Target, a bacterial PIN domain-containing protein: MKFYAVIDTNVIVSALLKWNSVPGVVLQAVFNGFVVPVYNDEILNEYRNVLNRPKFGFSSELISETISQIESLGVMENALETVAEAMPDPKDIVFYSIALSHGKTAETHLVTGNVKHFPANPIVVTPRQMLDILCM

Starting nanobody, numbered sequentially along the chain: QVQLQESGGGLVQAGGSLRLSCAASGSIDDDYVLGWYRQAPGKLRELVAAILPLGVIKYADSVKGRFTISRDNAKNTVYLQMNSLKAEDTAVYYCNAQRATPRGILNYWGQGTQVTVSS

Here is the predicted structure of the unmutated complex.
Amino acid sequence: MKFYAVIDTNVIVSALLKWNSVPGVVLQAVFNGFVVPVYNDEILNEYRNVLNRPKFGFSSELISETISQIESLGVMENALETVAEAMPDPKDIVFYSIALSHGKTAETHLVTGNVKHFPANPIVVTPRQMLDILCM
Amino acid sequence: QVQLQESGGGLVQAGGSLRLSCAASGSIDDDYVLGWYRQAPGKLRELVAAILPLGVIKYADSVKGRFTISRDNAKNTVYLQMNSLKAEDTAVYYCNAQRATPRGILNYWGQGTQVTVSS
Repeated sequence: MKFYAVIDTNVIVSALLKWNSVPGVVLQAVFNGFVVPVYNDEILNEYRNVLNRPKFGFSSELISETISQIESLGVMENALETVAEAMPDPKDIVFYSIALSHGKTAETHLVTGNVKHFPANPIVVTPRQMLDILCM
Repeated sequence: QVQLQESGGGLVQAGGSLRLSCAASGSIDDDYVLGWYRQAPGKLRELVAAILPLGVIKYADSVKGRFTISRDNAKNTVYLQMNSLKAEDTAVYYCNAQRATPRGILNYWGQGTQVTVSS
């Protein structure tokens, strides 16, 4: 059974900073095909912008390869579900909207370390919760 | 650089068992994701089983309960124990090792071993 997930950018950052970590397992589950990443162009652009921040020290090769793997292994969802709920950070709207939209066709989670930034919805999970789901 | 070599494939009757081995010719630490994939004629390659970091093990639904993936660090070897084999398990089986690093994603494949399950 494949799981679909919209992945918050900070989960990717945490994974790349430390391979042997819960976010690291989630990202590696994407690379191995256990988790199908769901995205649109806005989400991919945020990945590029955040991963390129100098404070992280990621090489351009690592960044481009990571994003290329997500693109090639994942699915593009272009339909945006309307989000009525107020959200503290406007950039999070697209992540939640895409997860809701793809959720109409397949079980889809939004994986984030900042669950409090999102509406109370069972599809919004921490990396630890996503790992628990993978192990069921 | 890691080189992977599968062995243990062959012809077996339905209901039988086989144990596949994948010997690595380089150091594989705990940060590698180790996996077995298979590809039947005319089909896409599919994941069978994987060992992820933190001791996480995942199986494809079609093999769960029948197959067991394991590793022996002393022998630098990954195993796939295949029990209760069915005709649909017929495929070329590939060993895979992946590791995400700060400089890129390392991805190594074996050359494959044929498993044929006869009725």

All structures and outcomes here are computed by a model, and none has been measured.

## Step 1: position 54

With methionine in place of Leu54, in the binder's CDR2, predicted binding is about the same. Leucine rests against target Asn20, Ser21, Val22 and Val25, and methionine keeps all but Asn20. Either hydrophobic side chain seems to suit this patch. The starting design remains the template.

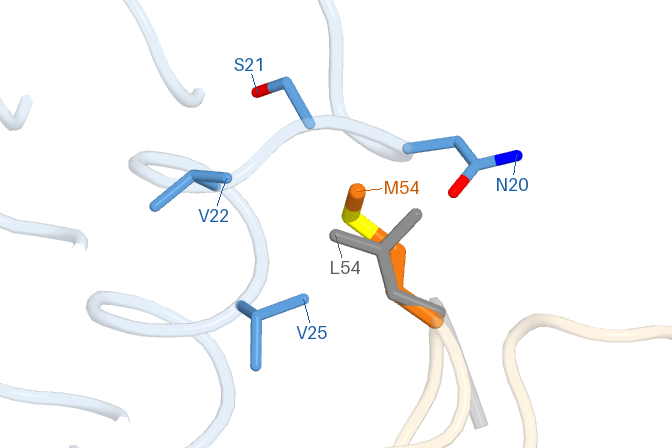
Methionine (new, orange) in place of Leu54 (old, gray), with target Asn20, Ser21, Val22 and Val25 in blue. Throughout, dashed lines are the polar contacts of just the one model drawn; the text counts only contacts that most of the models share.

## Step 2: position 58

Tyrosine in place of Lys58, also in CDR2, makes little difference to predicted binding. Both lie against target Phe34, but tyrosine lacks lysine's hydrogen bond to the backbone of target Leu134. That bond may be dispensable, or aromatic packing may compensate. Lysine stays.

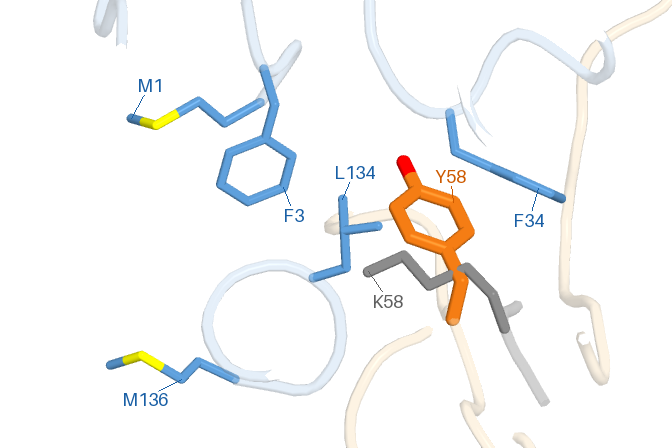
Tyrosine in place of Lys58, with target Phe34, Leu134 and Met136.

## Step 3: position 101

Alanine in place of Thr101, in CDR3, is predicted to diminish binding. Both residues only graze target Leu62, and binder Asp31 even gains a hydrogen bond to target Asn20, so the contacts do not explain the loss. Threonine, which is retained, may help shape the loop.

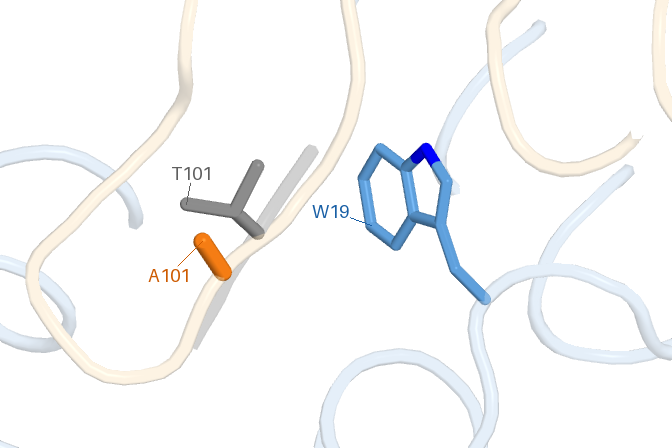
Alanine in place of Thr101, near target Trp19.

## Step 4: positions 98 and 104

CDR3 takes leucine in place of Gln98 and leucine in place of Gly104. The result is far more likely to bind, by the model, and becomes the template.

Glutamine only skims target Phe31 and Asn32, whereas Leu98 packs against target Trp19 and Phe31, aromatic rings well suited to a nonpolar partner. Position 104 stays peripheral, its light contacts shifting from target Leu62 and Glu65 to Ser59 and Leu62. Binder Asp31 also gains hydrogen bonds to target Trp19 and Asn20. The new packing is a plausible cause, but neither mutation is tested alone.

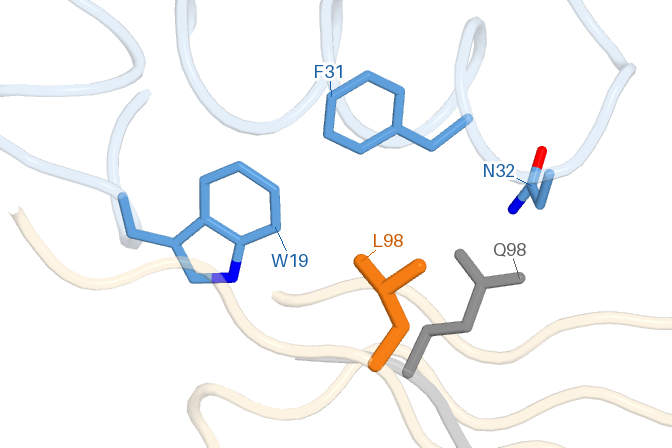
Leucine in place of Gln98, with target Trp19, Phe31 and Asn32.

## Step 5: position 100

Putting methionine in place of Ala100, in CDR3, makes the design less likely to bind, by the model. Alanine sits against target Trp19, and methionine reaches Gln28 and Phe31 as well. However, binder Asp31 loses its hydrogen bond to target Asn20. The longer side chain may crowd its neighbours, and the template keeps alanine.

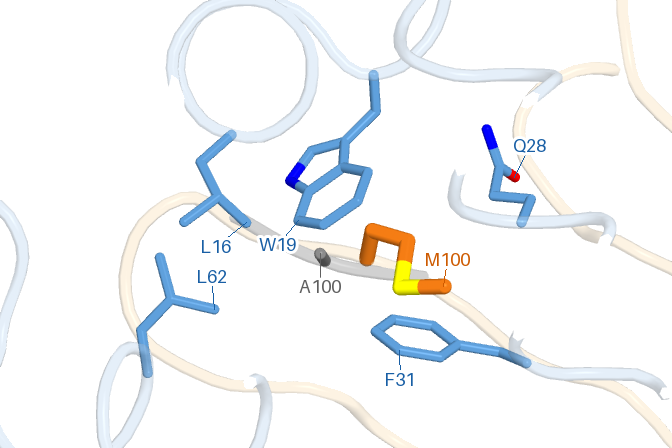
Methionine in place of Ala100, with target Trp19, Gln28 and Phe31.

## Step 6: position 107

Glycine in place of Asn107, late in CDR3, is predicted to diminish binding sharply and is dropped. Asparagine merely brushes target Gln69, while glycine has no lasting contact, and binder Leu98 leaves target Trp19. These changes seem small for such a loss. Glycine's flexibility may loosen the loop.

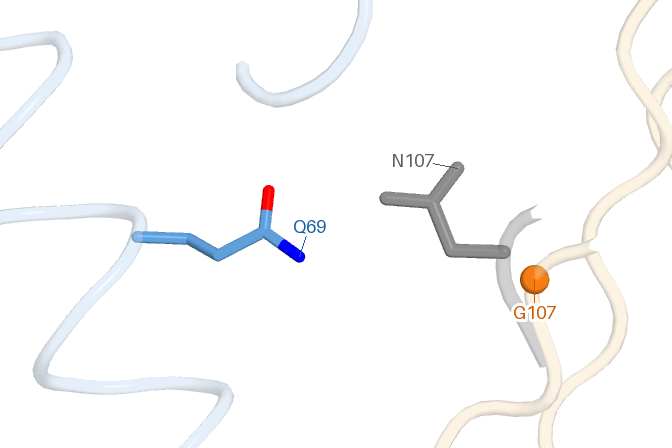
Glycine in place of Asn107, near target Gln69.

## Step 7: positions 31 and 56

This step pairs asparagine in place of Asp31, in CDR1, with methionine in place of Val56, in CDR2. By the model, the design is much less likely to bind, and neither mutation is kept.

Asn31 preserves the hydrogen bonds to target Trp19 and Asn20, though it removes a negative charge. Met56 still meets target Leu131 and Cys135 but trades Val25 for Leu134, against which binder Lys58 no longer packs. Either the lost charge or the rearranged packing could be responsible.

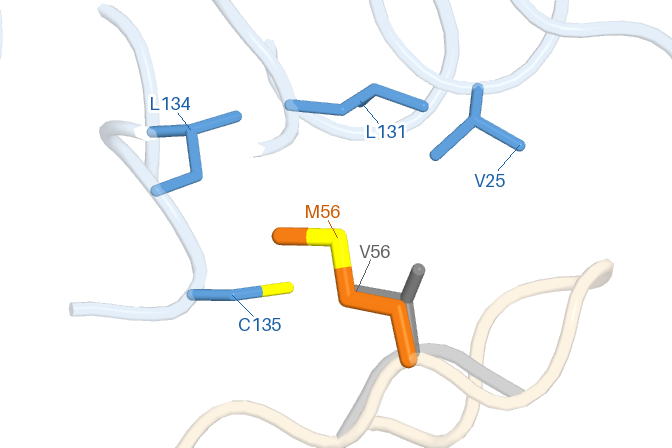
Methionine in place of Val56, with target Val25, Leu131, Leu134 and Cys135.

## Step 8: position 102

Arginine in place of Pro102, in CDR3, is predicted to boost binding and enters the template. The backbone hydrogen bond with target Ser59 persists, while arginine adds packing against target Leu17 and Phe58 and a hydrogen bond to the Leu17 backbone. Its long stem and polar tip suit these partners, but the gain may also come from relieving proline's constraint on the loop.

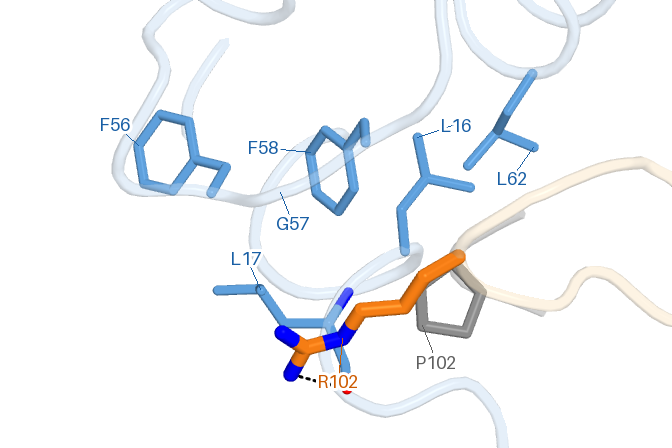
Arginine in place of Pro102, with target Leu17, Phe56 and Phe58.

## Step 9: positions 102 and 103

With proline in place of Arg102 and serine in place of Arg103, the design is far less likely to bind, by the model. Position 102 loses target Leu17 and Phe58, and position 103 loses its backbone hydrogen bond with target Leu62. Both still bond to target Ser59. Undoing the previous gain probably contributes, while serine's share is unknown. Both arginines stay.

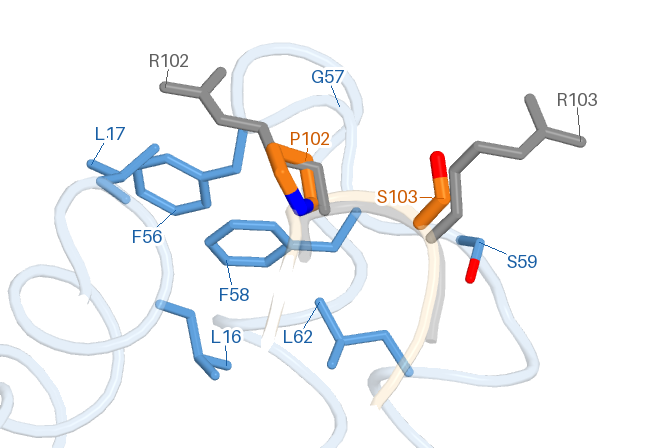
Proline in place of Arg102 and serine in place of Arg103, with target Leu17, Phe58, Ser59 and Leu62.

## Step 10: position 53

Asparagine in place of Pro53, in CDR2, is predicted to boost binding, giving a new template. Like proline, it lies against target Asn20 and Gln28, but it also hydrogen-bonds to Gln28 through both backbone and side chain. Proline lacks a backbone NH and a polar side chain, so asparagine probably complements this polar spot better. Nearby, binder Tyr37 bonds to target Asn32, and binder Val33 takes up packing on target Trp19 as Leu98 and Arg99 release it.

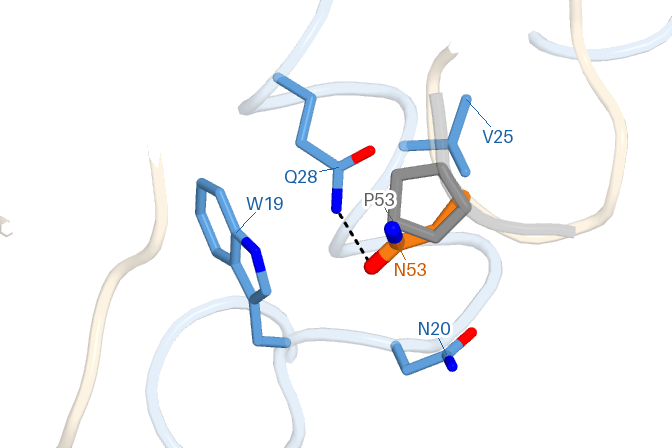
Asparagine in place of Pro53, with target Asn20, Val25 and Gln28.

## Step 11: position 59

Predicted binding hardly moves with phenylalanine in place of Tyr59, in CDR2. Each makes only glancing contact with target Phe34, suggesting that the hydroxyl matters little to the interface. The template is unchanged.

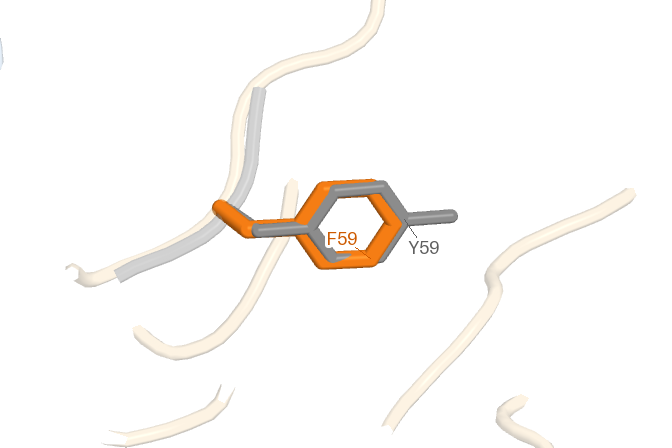
Phenylalanine in place of Tyr59, with no target residue close enough to draw.

## Step 12: position 102

Alanine in place of Arg102 leaves the design about as likely to bind, by the model. In this template arginine packs against target Phe58 but no longer holds Leu17. Alanine gives up Phe58 and keeps the backbone bond with target Ser59. This suggests that step 8 owes at least part of its gain to removing proline. Arginine remains in the template.

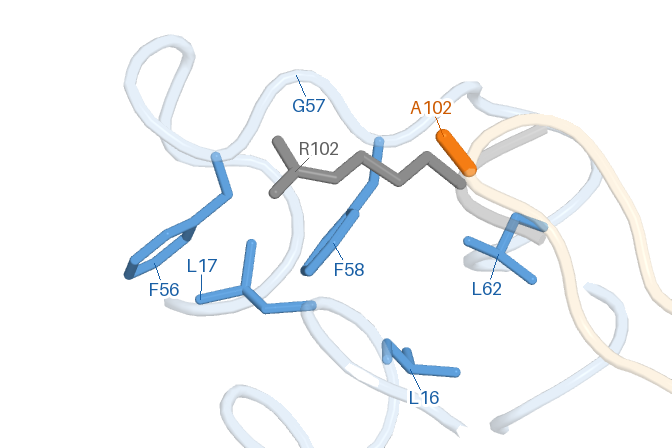
Alanine in place of Arg102, with target Leu17, Phe56 and Phe58.

## Step 13: position 103

Isoleucine in place of Arg103, in CDR3, has no clear effect on predicted binding and is not adopted. Both residues hydrogen-bond to target Ser59 through their backbone, which may explain why such different side chains fare alike.

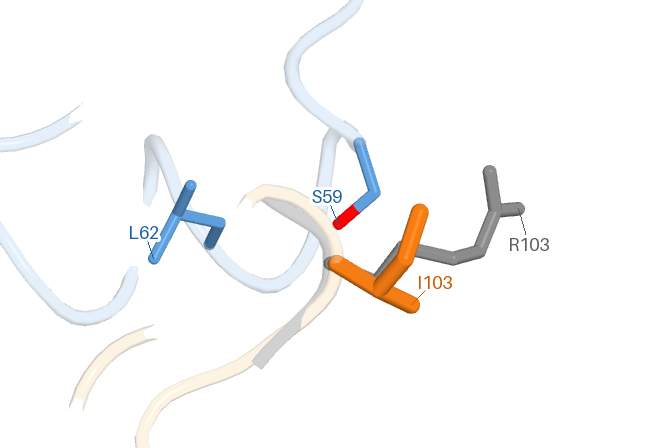
Isoleucine in place of Arg103, with target Ser59 and Leu62.

## Step 14: positions 33 and 103

Tryptophan in place of Val33, in CDR1, together with lysine in place of Arg103, is predicted to diminish binding greatly. The template keeps neither.

Valine nestles against target Trp19 and Gln28, whereas tryptophan lies on Phe31 and Asn32. Those target residues lose their contacts with binder Leu98 and Tyr37, respectively. Lys103 keeps the Ser59 bond and adds a backbone bond with target Leu62. Since position 103 tolerates isoleucine, tryptophan's bulk is the likelier cause, though it is not tested alone.

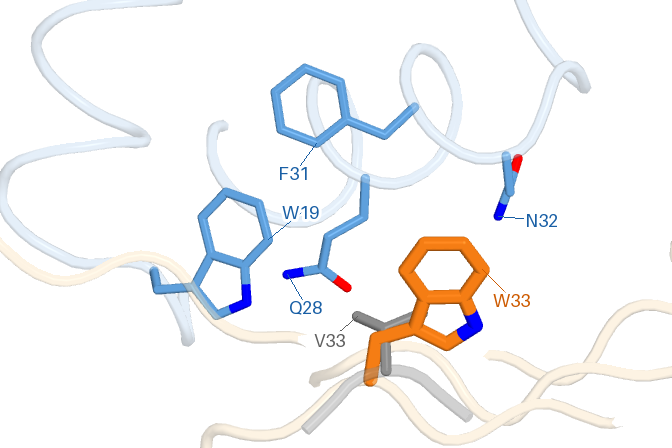
Tryptophan in place of Val33, with target Trp19, Gln28, Phe31 and Asn32.

## Step 15: positions 52 and 58

CDR2 takes tyrosine in place of Leu52 and tyrosine in place of Lys58, and predicted binding holds roughly level. Tyr52 keeps leucine's contacts with target Val25 and Ala29, extends to Gln28 and Phe34, and hydrogen-bonds to Asn32. Tyr58 keeps target Phe34 but loses Leu134, and binder Val33 leaves target Trp19. Gains and losses may cancel. The template stands.

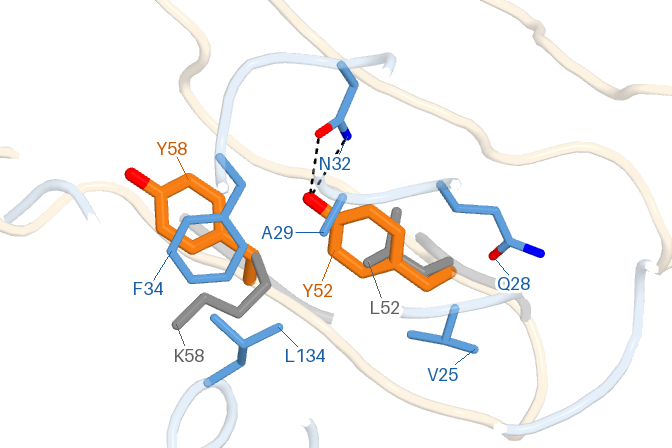
Tyrosine in place of both Leu52 and Lys58, with target Val25, Ala29, Asn32, Phe34 and Leu134.

## The resulting design

The best design carries Asn53, Leu98, Arg102 and Leu104. By the model, it has a confident interface and is far more likely to bind than the starting nanobody.

Final sequence: QVQLQESGGGLVQAGGSLRLSCAASGSIDDDYVLGWYRQAPGKLRELVAAILNLGVIKYADSVKGRFTISRDNAKNTVYLQMNSLKAEDTAVYYCNALRATRRLILNYWGQGTQVTVSS

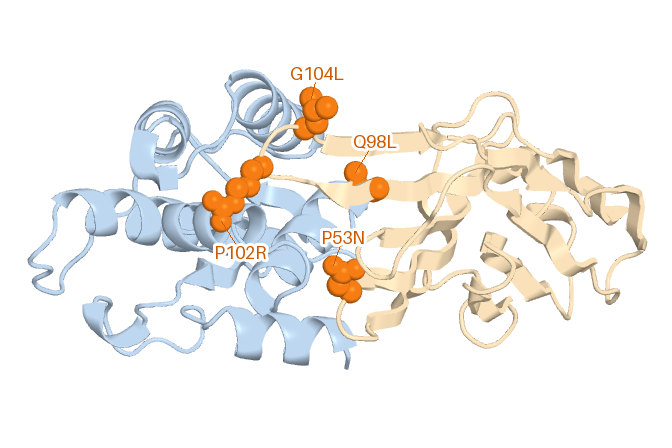
The final complex, with the target pale blue, the binder pale orange and the mutated side chains as orange spheres.

## What the target wants

The predictions favor nonpolar side chains of modest size over the target's hydrophobic patches. Binder Leu52, Leu54 and Val56 surround target Val25, with Val56 reaching Leu131 and Cys135. Binder Leu98 and Ile105 cover target Phe31, Leu47 and Lys58 meet target Phe34, and the small Val33 and Ala100 fit against target Trp19.

Polar target residues are matched by hydrogen-bonding partners: binder Asn53 for Gln28, Asp31 for Asn20 and Tyr37 for Asn32. Binder positions 102 and 103 hold target Ser59 through their backbone and allow some side-chain variety.

The predictions argue against proline at binder position 53 or 102, extra bulk at 100 and probably 33, and changing positions 31 and 56 together as in step 7. They also favor keeping binder Thr101 and Asn107, which matter despite scarcely meeting the target.